Engineer: The surface to cover on HypC, a Helicobacter [NiFe] hydrogenase metallocenter assembly protein, spans one face of its C-terminal helix, the neighbouring strands and its N-terminal loop. The binder is a 92-residue helical minibinder.

The target sequence is: MCLAIPSKVVALQGNVAVLETMGVQREASLDLMDEPLEVGDFVLLHVGFVVGKIDTNEALESLKLYAEMIAKMEQDA

The starting binder is: SRLRRSAIEFLTEGMDEEFRRKMERLREKLKNEGFDAAIDAVVEEASDSPEVRMRVAALAMYLIQMAMRLGGPEMAKKVKEKFLEKFSKKMQ

Co-folded model of the target and the binder:
Amino acid sequence: MCLAIPSKVVALQGNVAVLETMGVQREASLDLMDEPLEVGDFVLLHVGFVVGKIDTNEALESLKLYAEMIAKMEQDA
Amino acid sequence: SRLRRSAIEFLTEGMDEEFRRKMERLREKLKNEGFDAAIDAVVEEASDSPEVRMRVAALAMYLIQMAMRLGGPEMAKKVKEKFLEKFSKKMQ
């Protein structure tokens, strides 16, 4: 039931990843991950945890659609 | 942008119980009645409130995400465009 936004891994240190989501950086725990990550991977973030990997092309397409939607919603303000 | 930042923080920091119930009802509506009905339900929530705009953006992102999983980029683009069309008309 969780809504998860694609986030890019920009750094890895121990069991913590630094993620970037549409220009916003945050840290997330890798404690729930069952596979290794590399910088540049796209992942799904939920409540401070990385919960899975997502295909890079799918992630990029989704993020483009979200950014366009939000920009247009702001124009109506 | 402020809306982008607010929506991302809301989605990544965790959602309150009220929003979780709205997500579940939206999921049921999508399953039972399809995307057009689900989009209408999300647009009906919209108002001038910045907090409401953030939540509406999050609900719309959910529908786009489901469309991407079910029908790929083409379906996701259609859902986004349909949402924006109806959202703009309501917010005139």
């Amino acid at each position: 039931m969780c809504l998860a936004i694609p986030s890019k891994v920009v750094a890895l240190q121990g069991n913590v990843a630094v993620l970037e989501t549409m220009g916003v950086q945050r840290e997330a725990s890798l404690d729930l991950m069952d596979e290794p990550l590399e910088v540049g991977d796209f992942v799904l973030l939920h409540v401070g945890f990385v919960v899975g990997k997502i295909d890079t092309n799918e992630a990029l397409e989704s993020l483009k659609l979200y950014a366009e939607m939000i920009a247009k919603m702001e124009q109506d303000a | 942008s402020r809306l982008r930042r607010s929506a991302i923080e809301f989605l990544t920091e965790g959602m309150d119980e009220e929003f979780r119930r709205k997500m579940e009802r939206l999921r049921e509506k999508l399953k039972n009645e399809g995307f057009d009905a689900a989009i209408d339900a999300v647009v009906e929530e919209a108002s001038d409130s910045p907090e409401v705009r953030m939540r509406v953006a999050a609900l719309a992102m959910y529908l786009i995400q489901m469309a991407m999983r079910l029908g790929g980029p083409e379906m996701a683009k259609k859902v986004k465009e349909k949402f924006l069309e109806k959202f703009s008309k309501k917010m005139q």

How do they fit together?

Analyst: Every structure and outcome here is a computed prediction, with no experimental test behind it. Binder helices 4 and 5 lie along the target helix, around its L65, M69 and M73. Binder helix 1 reaches from that helix to the strands, and helix 2 meets the target's N-terminus.

Engineer: How does R27F compare with the starting binder?

Analyst: It probably matches it. Arginine and phenylalanine at this helix 2 position both rest against target M1, which suggests that the contact needs no positive charge. The swap is not kept.

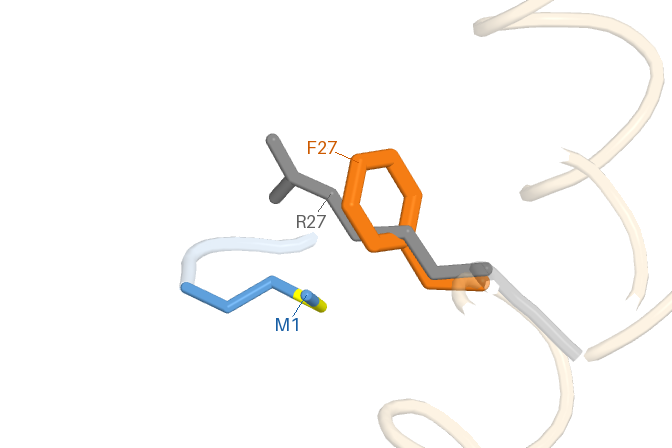
R27F beside target M1, with the old side chain in gray, the new one in orange and target residues in blue. Here and below, any dashes link polar atoms that lie close in one sampled model; the text counts only contacts that most of the models share.

Engineer: Briefly, what does F83A do to binding?

Analyst: It is predicted to impair it. F83 on binder helix 5 lies against target M69 and M73, while alanine keeps no steady contact. Binder I64 and Q65 pick up contacts, but these apparently cannot replace a ring covering two methionines. F83 stays.

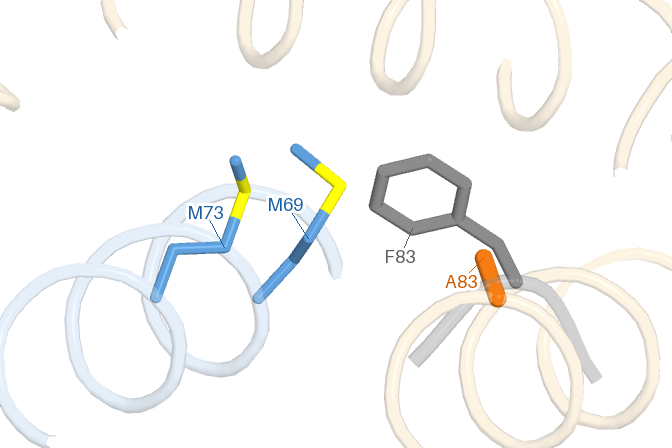
F83A with target M69 and M73.

Engineer: Does F87Y improve binding, or is it a liability?

Analyst: Neither, as it is modelled as neutral. Either ring on helix 5 meets target M73, so there seems to be room for the hydroxyl but no reward for it. The starting binder remains the best design so far.

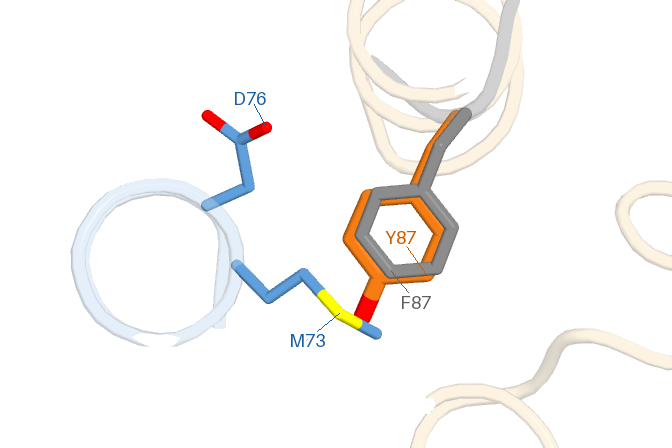
F87Y with target M73 and D76.

Engineer: Is the effect of R2S on affinity positive, negative or null?

Analyst: Null, by prediction. R2 on binder helix 1 only grazes target E74, whereas serine hydrogen-bonds to it through the binder backbone. The salt bridge from binder E13 to target R26 disappears, possibly cancelling that gain. R2 stays.

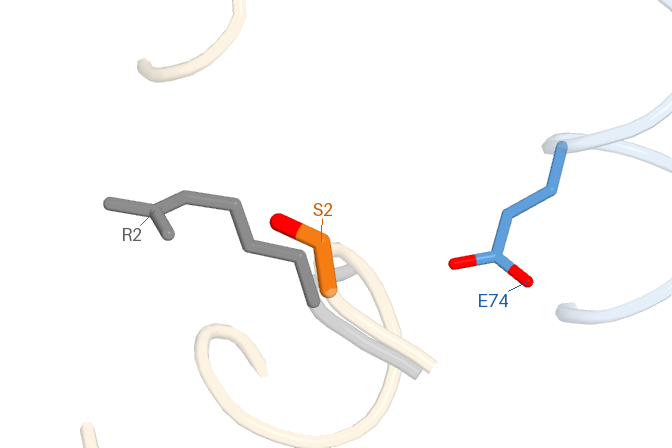
R2S with target E74.

Engineer: How does L11V measure up against the best design so far?

Analyst: It probably outperforms it. Valine on helix 1 touches target L3 and I5, just as leucine does. The differences lie elsewhere: binder V56 reaches target M73 and binder Q65 reaches target L3, while binder M61 and Y62 lose target M69 and L3, respectively. A smaller hydrophobic side chain may let the helices settle better, though the contacts alone don't establish why. L11V is carried forward.

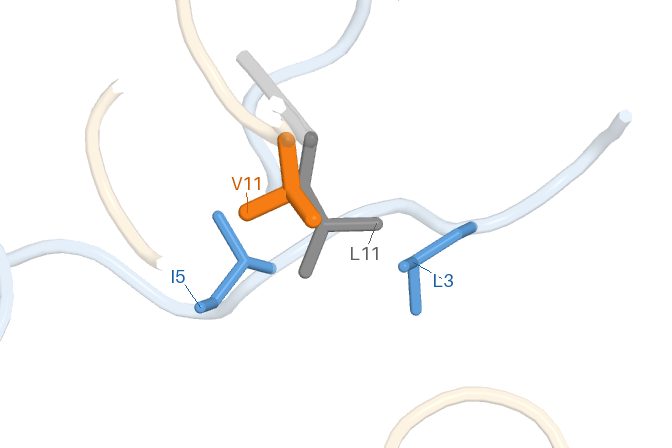
L11V with target L3 and I5.

Engineer: R5E and binding?

Analyst: No effect is expected. Both side chains lean on target V24 from helix 1, probably through their aliphatic stems, which would explain why reversing the charge matters little. Binder V56 loses target M73 at no evident cost. The swap is set aside.

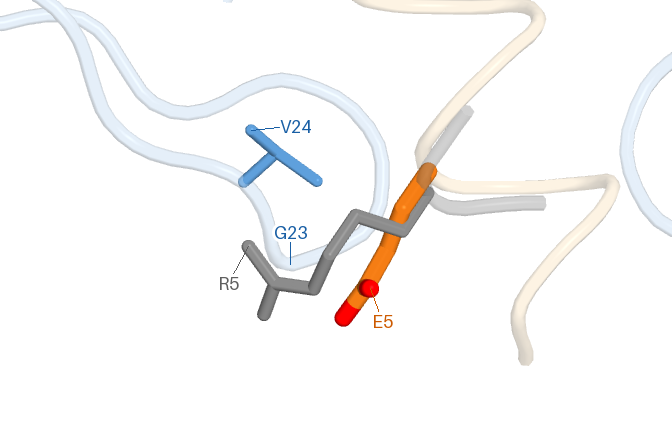
R5E with target G23 and V24.

Engineer: Is R20F a help to binding or a liability?

Analyst: It is predicted to help. R20 on binder helix 2 hardly reaches target V47, but phenylalanine settles against target C2 and H46. Binder Y62 also gains a hydrogen bond to the backbone of target M1 and regains target L3. An uncharged ring plausibly suits this patch better than a flexible, charged chain. The best design so far is now L11V+R20F.

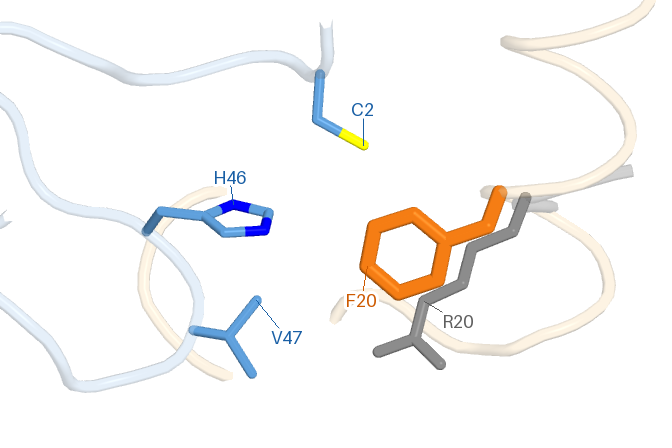
R20F with target C2, H46 and V47.

Engineer: Is I64F positive, negative or null for affinity?

Analyst: Strongly negative in the predictions. I64 on binder helix 4 fits against target L65 and Y66. Phenylalanine meets target E61, S62 and L65 instead, and the binder shifts, with helix 1 losing contacts at target M22, V24 and L3 while gaining others. The ring is probably too bulky for the original fit, so I64 stays.

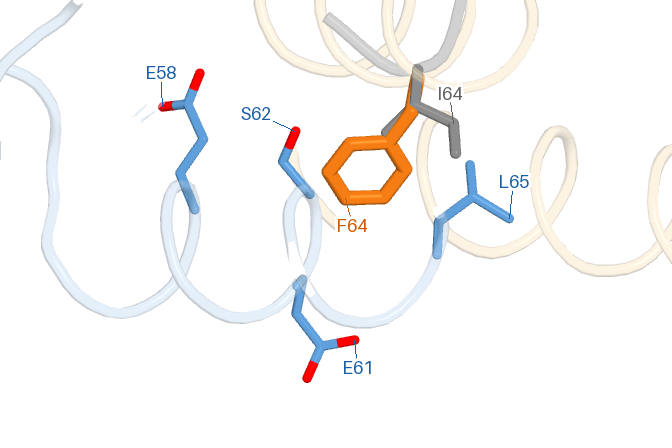
I64F with target E58, E61, S62 and L65, the old binder laid onto the new pose.

Engineer: How does a design with M68N fare?

Analyst: It probably falls far below the best design so far. M68 on binder helix 4 lies across target E61 and S62. Asparagine holds no lasting contact, and the binder moves, its L3 leaving target M73 and E74. Even beside polar residues, a long nonpolar chain seems to supply packing that a short amide cannot. M68 stays.

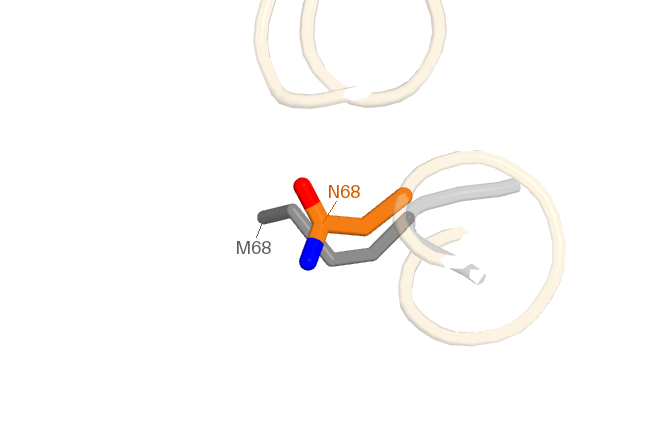
M68N, the old binder laid onto the new pose, with no target residue near enough to draw.

Engineer: What is the short answer on P73V and binding?

Analyst: No predicted effect. Proline and valine both touch target E61 from helix 5, although binder M68 loses its own contact with that residue. Either compact side chain appears adequate, and proline is retained.

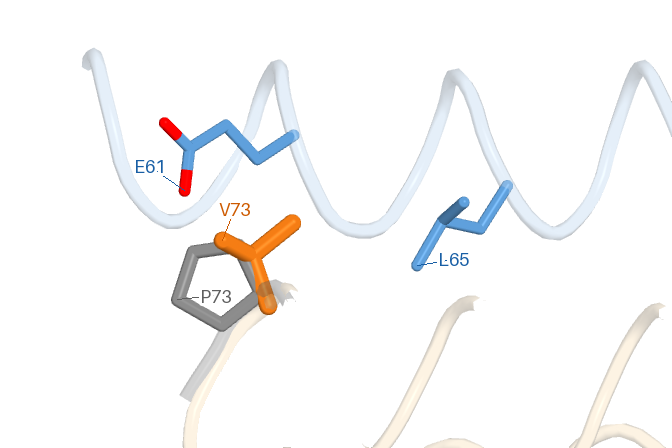
P73V with target E61 and L65.

Engineer: Does F87V benefit binding or work against it?

Analyst: It is modelled as a serious liability. Valine still touches target M73, but the binder repositions, and its L3 leaves target I70, M73 and E74 for target M22. Since tyrosine is tolerated here, a large ring may be what keeps this end properly seated. F87 stays.

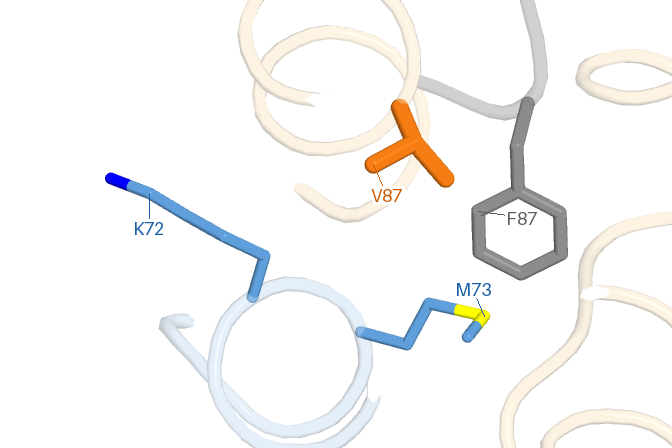
F87V with target K72 and M73.

Engineer: Which way, if any, does L3M move affinity?

Analyst: Sharply downward, by prediction. The binder's L3, on helix 1, nestles among target I70, M73 and E74, while methionine finds no stable contact. Binder R4 also loses target M22, and binder M54 comes against target Y66 and I70. Leucine's branched shape seems to matter beyond its hydrophobicity, and it stays.

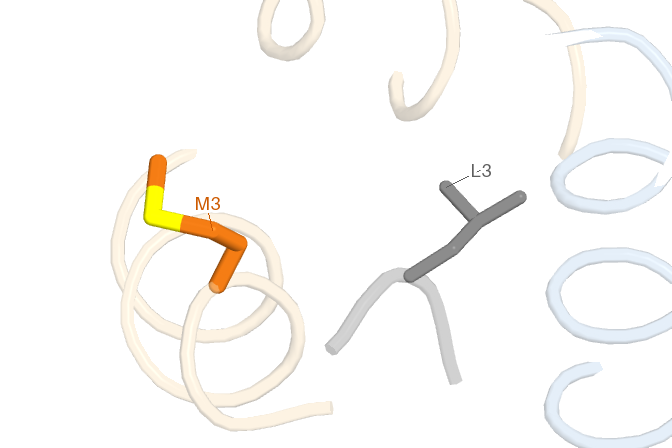
L3M, the old binder laid onto the new pose, with no target residue within drawing range.

Engineer: How does E9Y compare with the best design so far?

Analyst: It probably underperforms by a wide margin. E9 on binder helix 1 just brushes target V24, and tyrosine has no steady partner. Contacts also vanish elsewhere, including binder T12 with target L45 and the hydrogen bond from binder Y62 to target M1. The local contacts don't explain so large a drop. E9 stays.

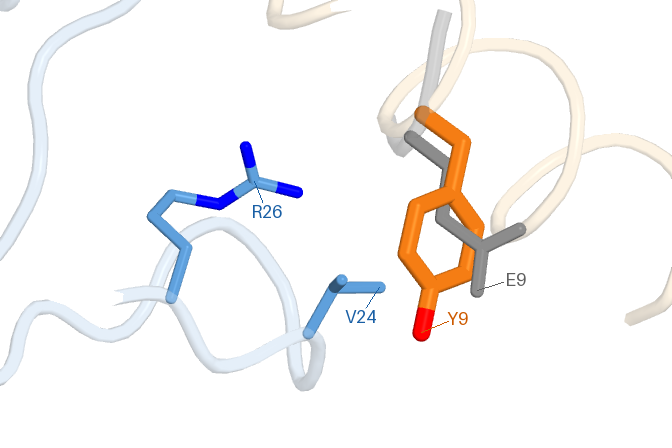
E9Y with target V24 and R26.

Engineer: Briefly, T12Y and binding?

Analyst: No computed effect. T12 on binder helix 1 rests on target R26 and L45. Tyrosine keeps both, reaches target V24 and adds hydrogen bonds with target S7, T21 and R26. However, binder F20 loses target H46 and binder M61 loses target I70, so the local gains may be paid for elsewhere. The swap is not kept.

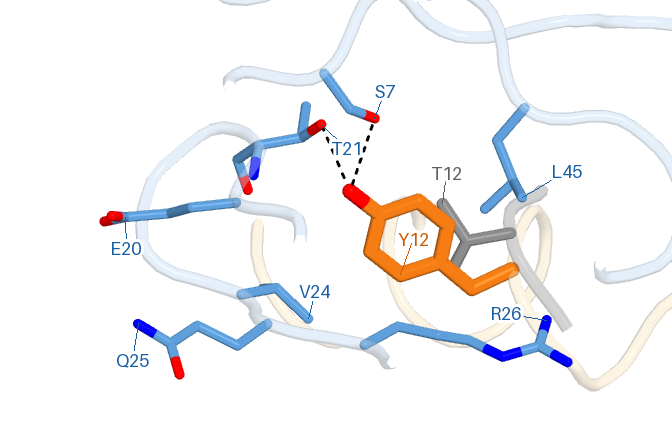
T12Y with target S7, T21, V24, R26 and L45 among the residues drawn.

Engineer: Is Y62F an asset for binding or a liability?

Analyst: Neither is expected. Y62 on binder helix 4 touches target C2 and L3 and hydrogen-bonds to the backbone of target M1. Phenylalanine keeps only target L3, which suggests that the hydroxyl's bond adds little overall. Tyrosine remains.

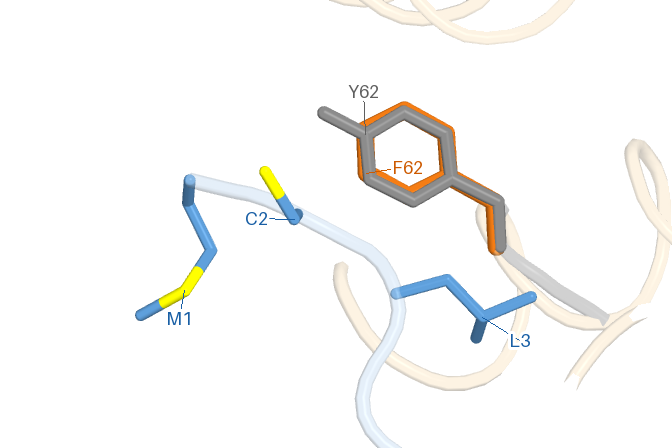
Y62F with target M1, C2 and L3.

Engineer: For affinity, is K77S positive, negative or null?

Analyst: The predicted effect is null. K77 on binder helix 5 lies against target L65, which serine scarcely reaches. That contact looks dispensable, but with nothing gained, lysine stays.

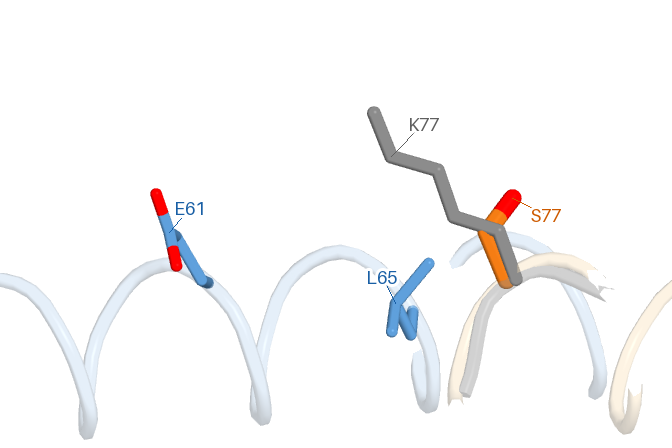
K77S with target E61 and L65.

Engineer: And how does K77W compare with the best design so far?

Analyst: It probably matches it. Tryptophan touches target L65 as lysine does. With small, charged and aromatic side chains all faring alike, this position appears to contribute little. L11V+R20F still stands.

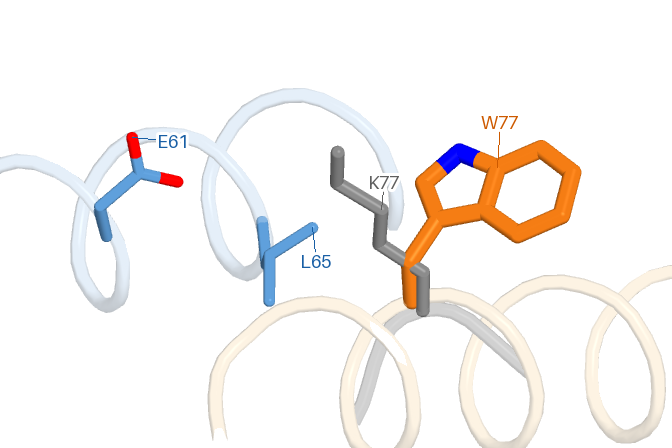
K77W with target E61 and L65.

Engineer: In short, what does A60E mean for binding?

Analyst: It is predicted to impair it severely. A60 on binder helix 4 sits against target M69. With glutamate, the binder cannot be placed reliably, so there are no new contacts to interpret. A likely reason is that a longer, charged side chain does not fit this close hydrophobic contact. A60 stays.

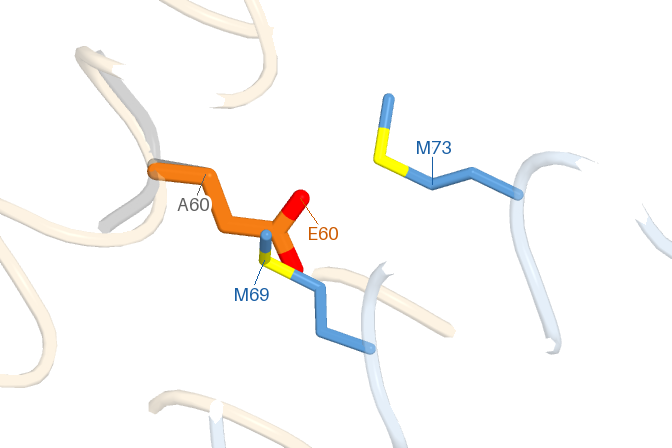
A60E with target M69 and M73, the variant laid onto the earlier design's pose.

Engineer: Does M23E improve binding, or is it a liability?

Analyst: It improves predicted binding. In the best design so far, M23 on binder helix 2 only skims target L3. Glutamate hydrogen-bonds to that residue's backbone and lies against target C2. Binder F19 and T12 gain contacts too, while some others go, including the salt bridge from binder E13 to target R26. The target loop's backbone plausibly offers a carboxylate a partner that methionine cannot use well. M23E is carried forward.

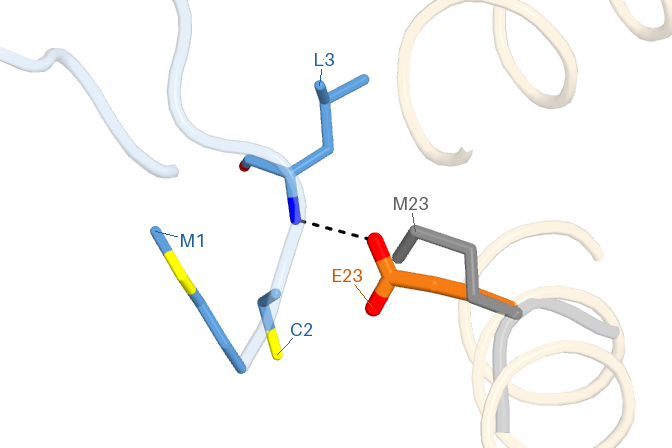
M23E with target M1, C2 and L3.

Engineer: Which design comes out best overall?

Analyst: L11V+R20F+M23E, which is predicted to bind far better than the starting binder and has a confidently modelled interface.

Its sequence is: SRLRRSAIEFVTEGMDEEFFRKEERLREKLKNEGFDAAIDAVVEEASDSPEVRMRVAALAMYLIQMAMRLGGPEMAKKVKEKFLEKFSKKMQ

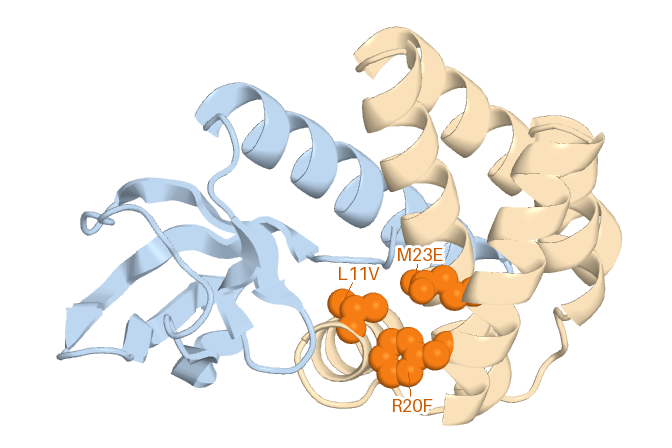
The whole final complex, with the target in pale blue, the binder in pale orange and the side chains of L11V+R20F+M23E as orange spheres.

Engineer: What does this target want from a binder?

Analyst: Along the target helix, the predictions favor closely fitted nonpolar side chains at the binder positions that carry the interface: branched L3 and I64, small A60, long M68, and aromatic rings at 83 and 87. Near the target's N-terminus, they favor a binder with compact valine at 11, phenylalanine at 20 and a glutamate at 23 that can hydrogen-bond to the target backbone. Binder positions 2, 5, 12, 27, 62, 73 and 77 accept the swaps tried without a clear gain.

On the binder, the predictions argue against shrinking the rings at 83 and 87, or placing methionine at 3, tyrosine at 9, glutamate at 60, a bulky ring at 64 or a short polar side chain at 68.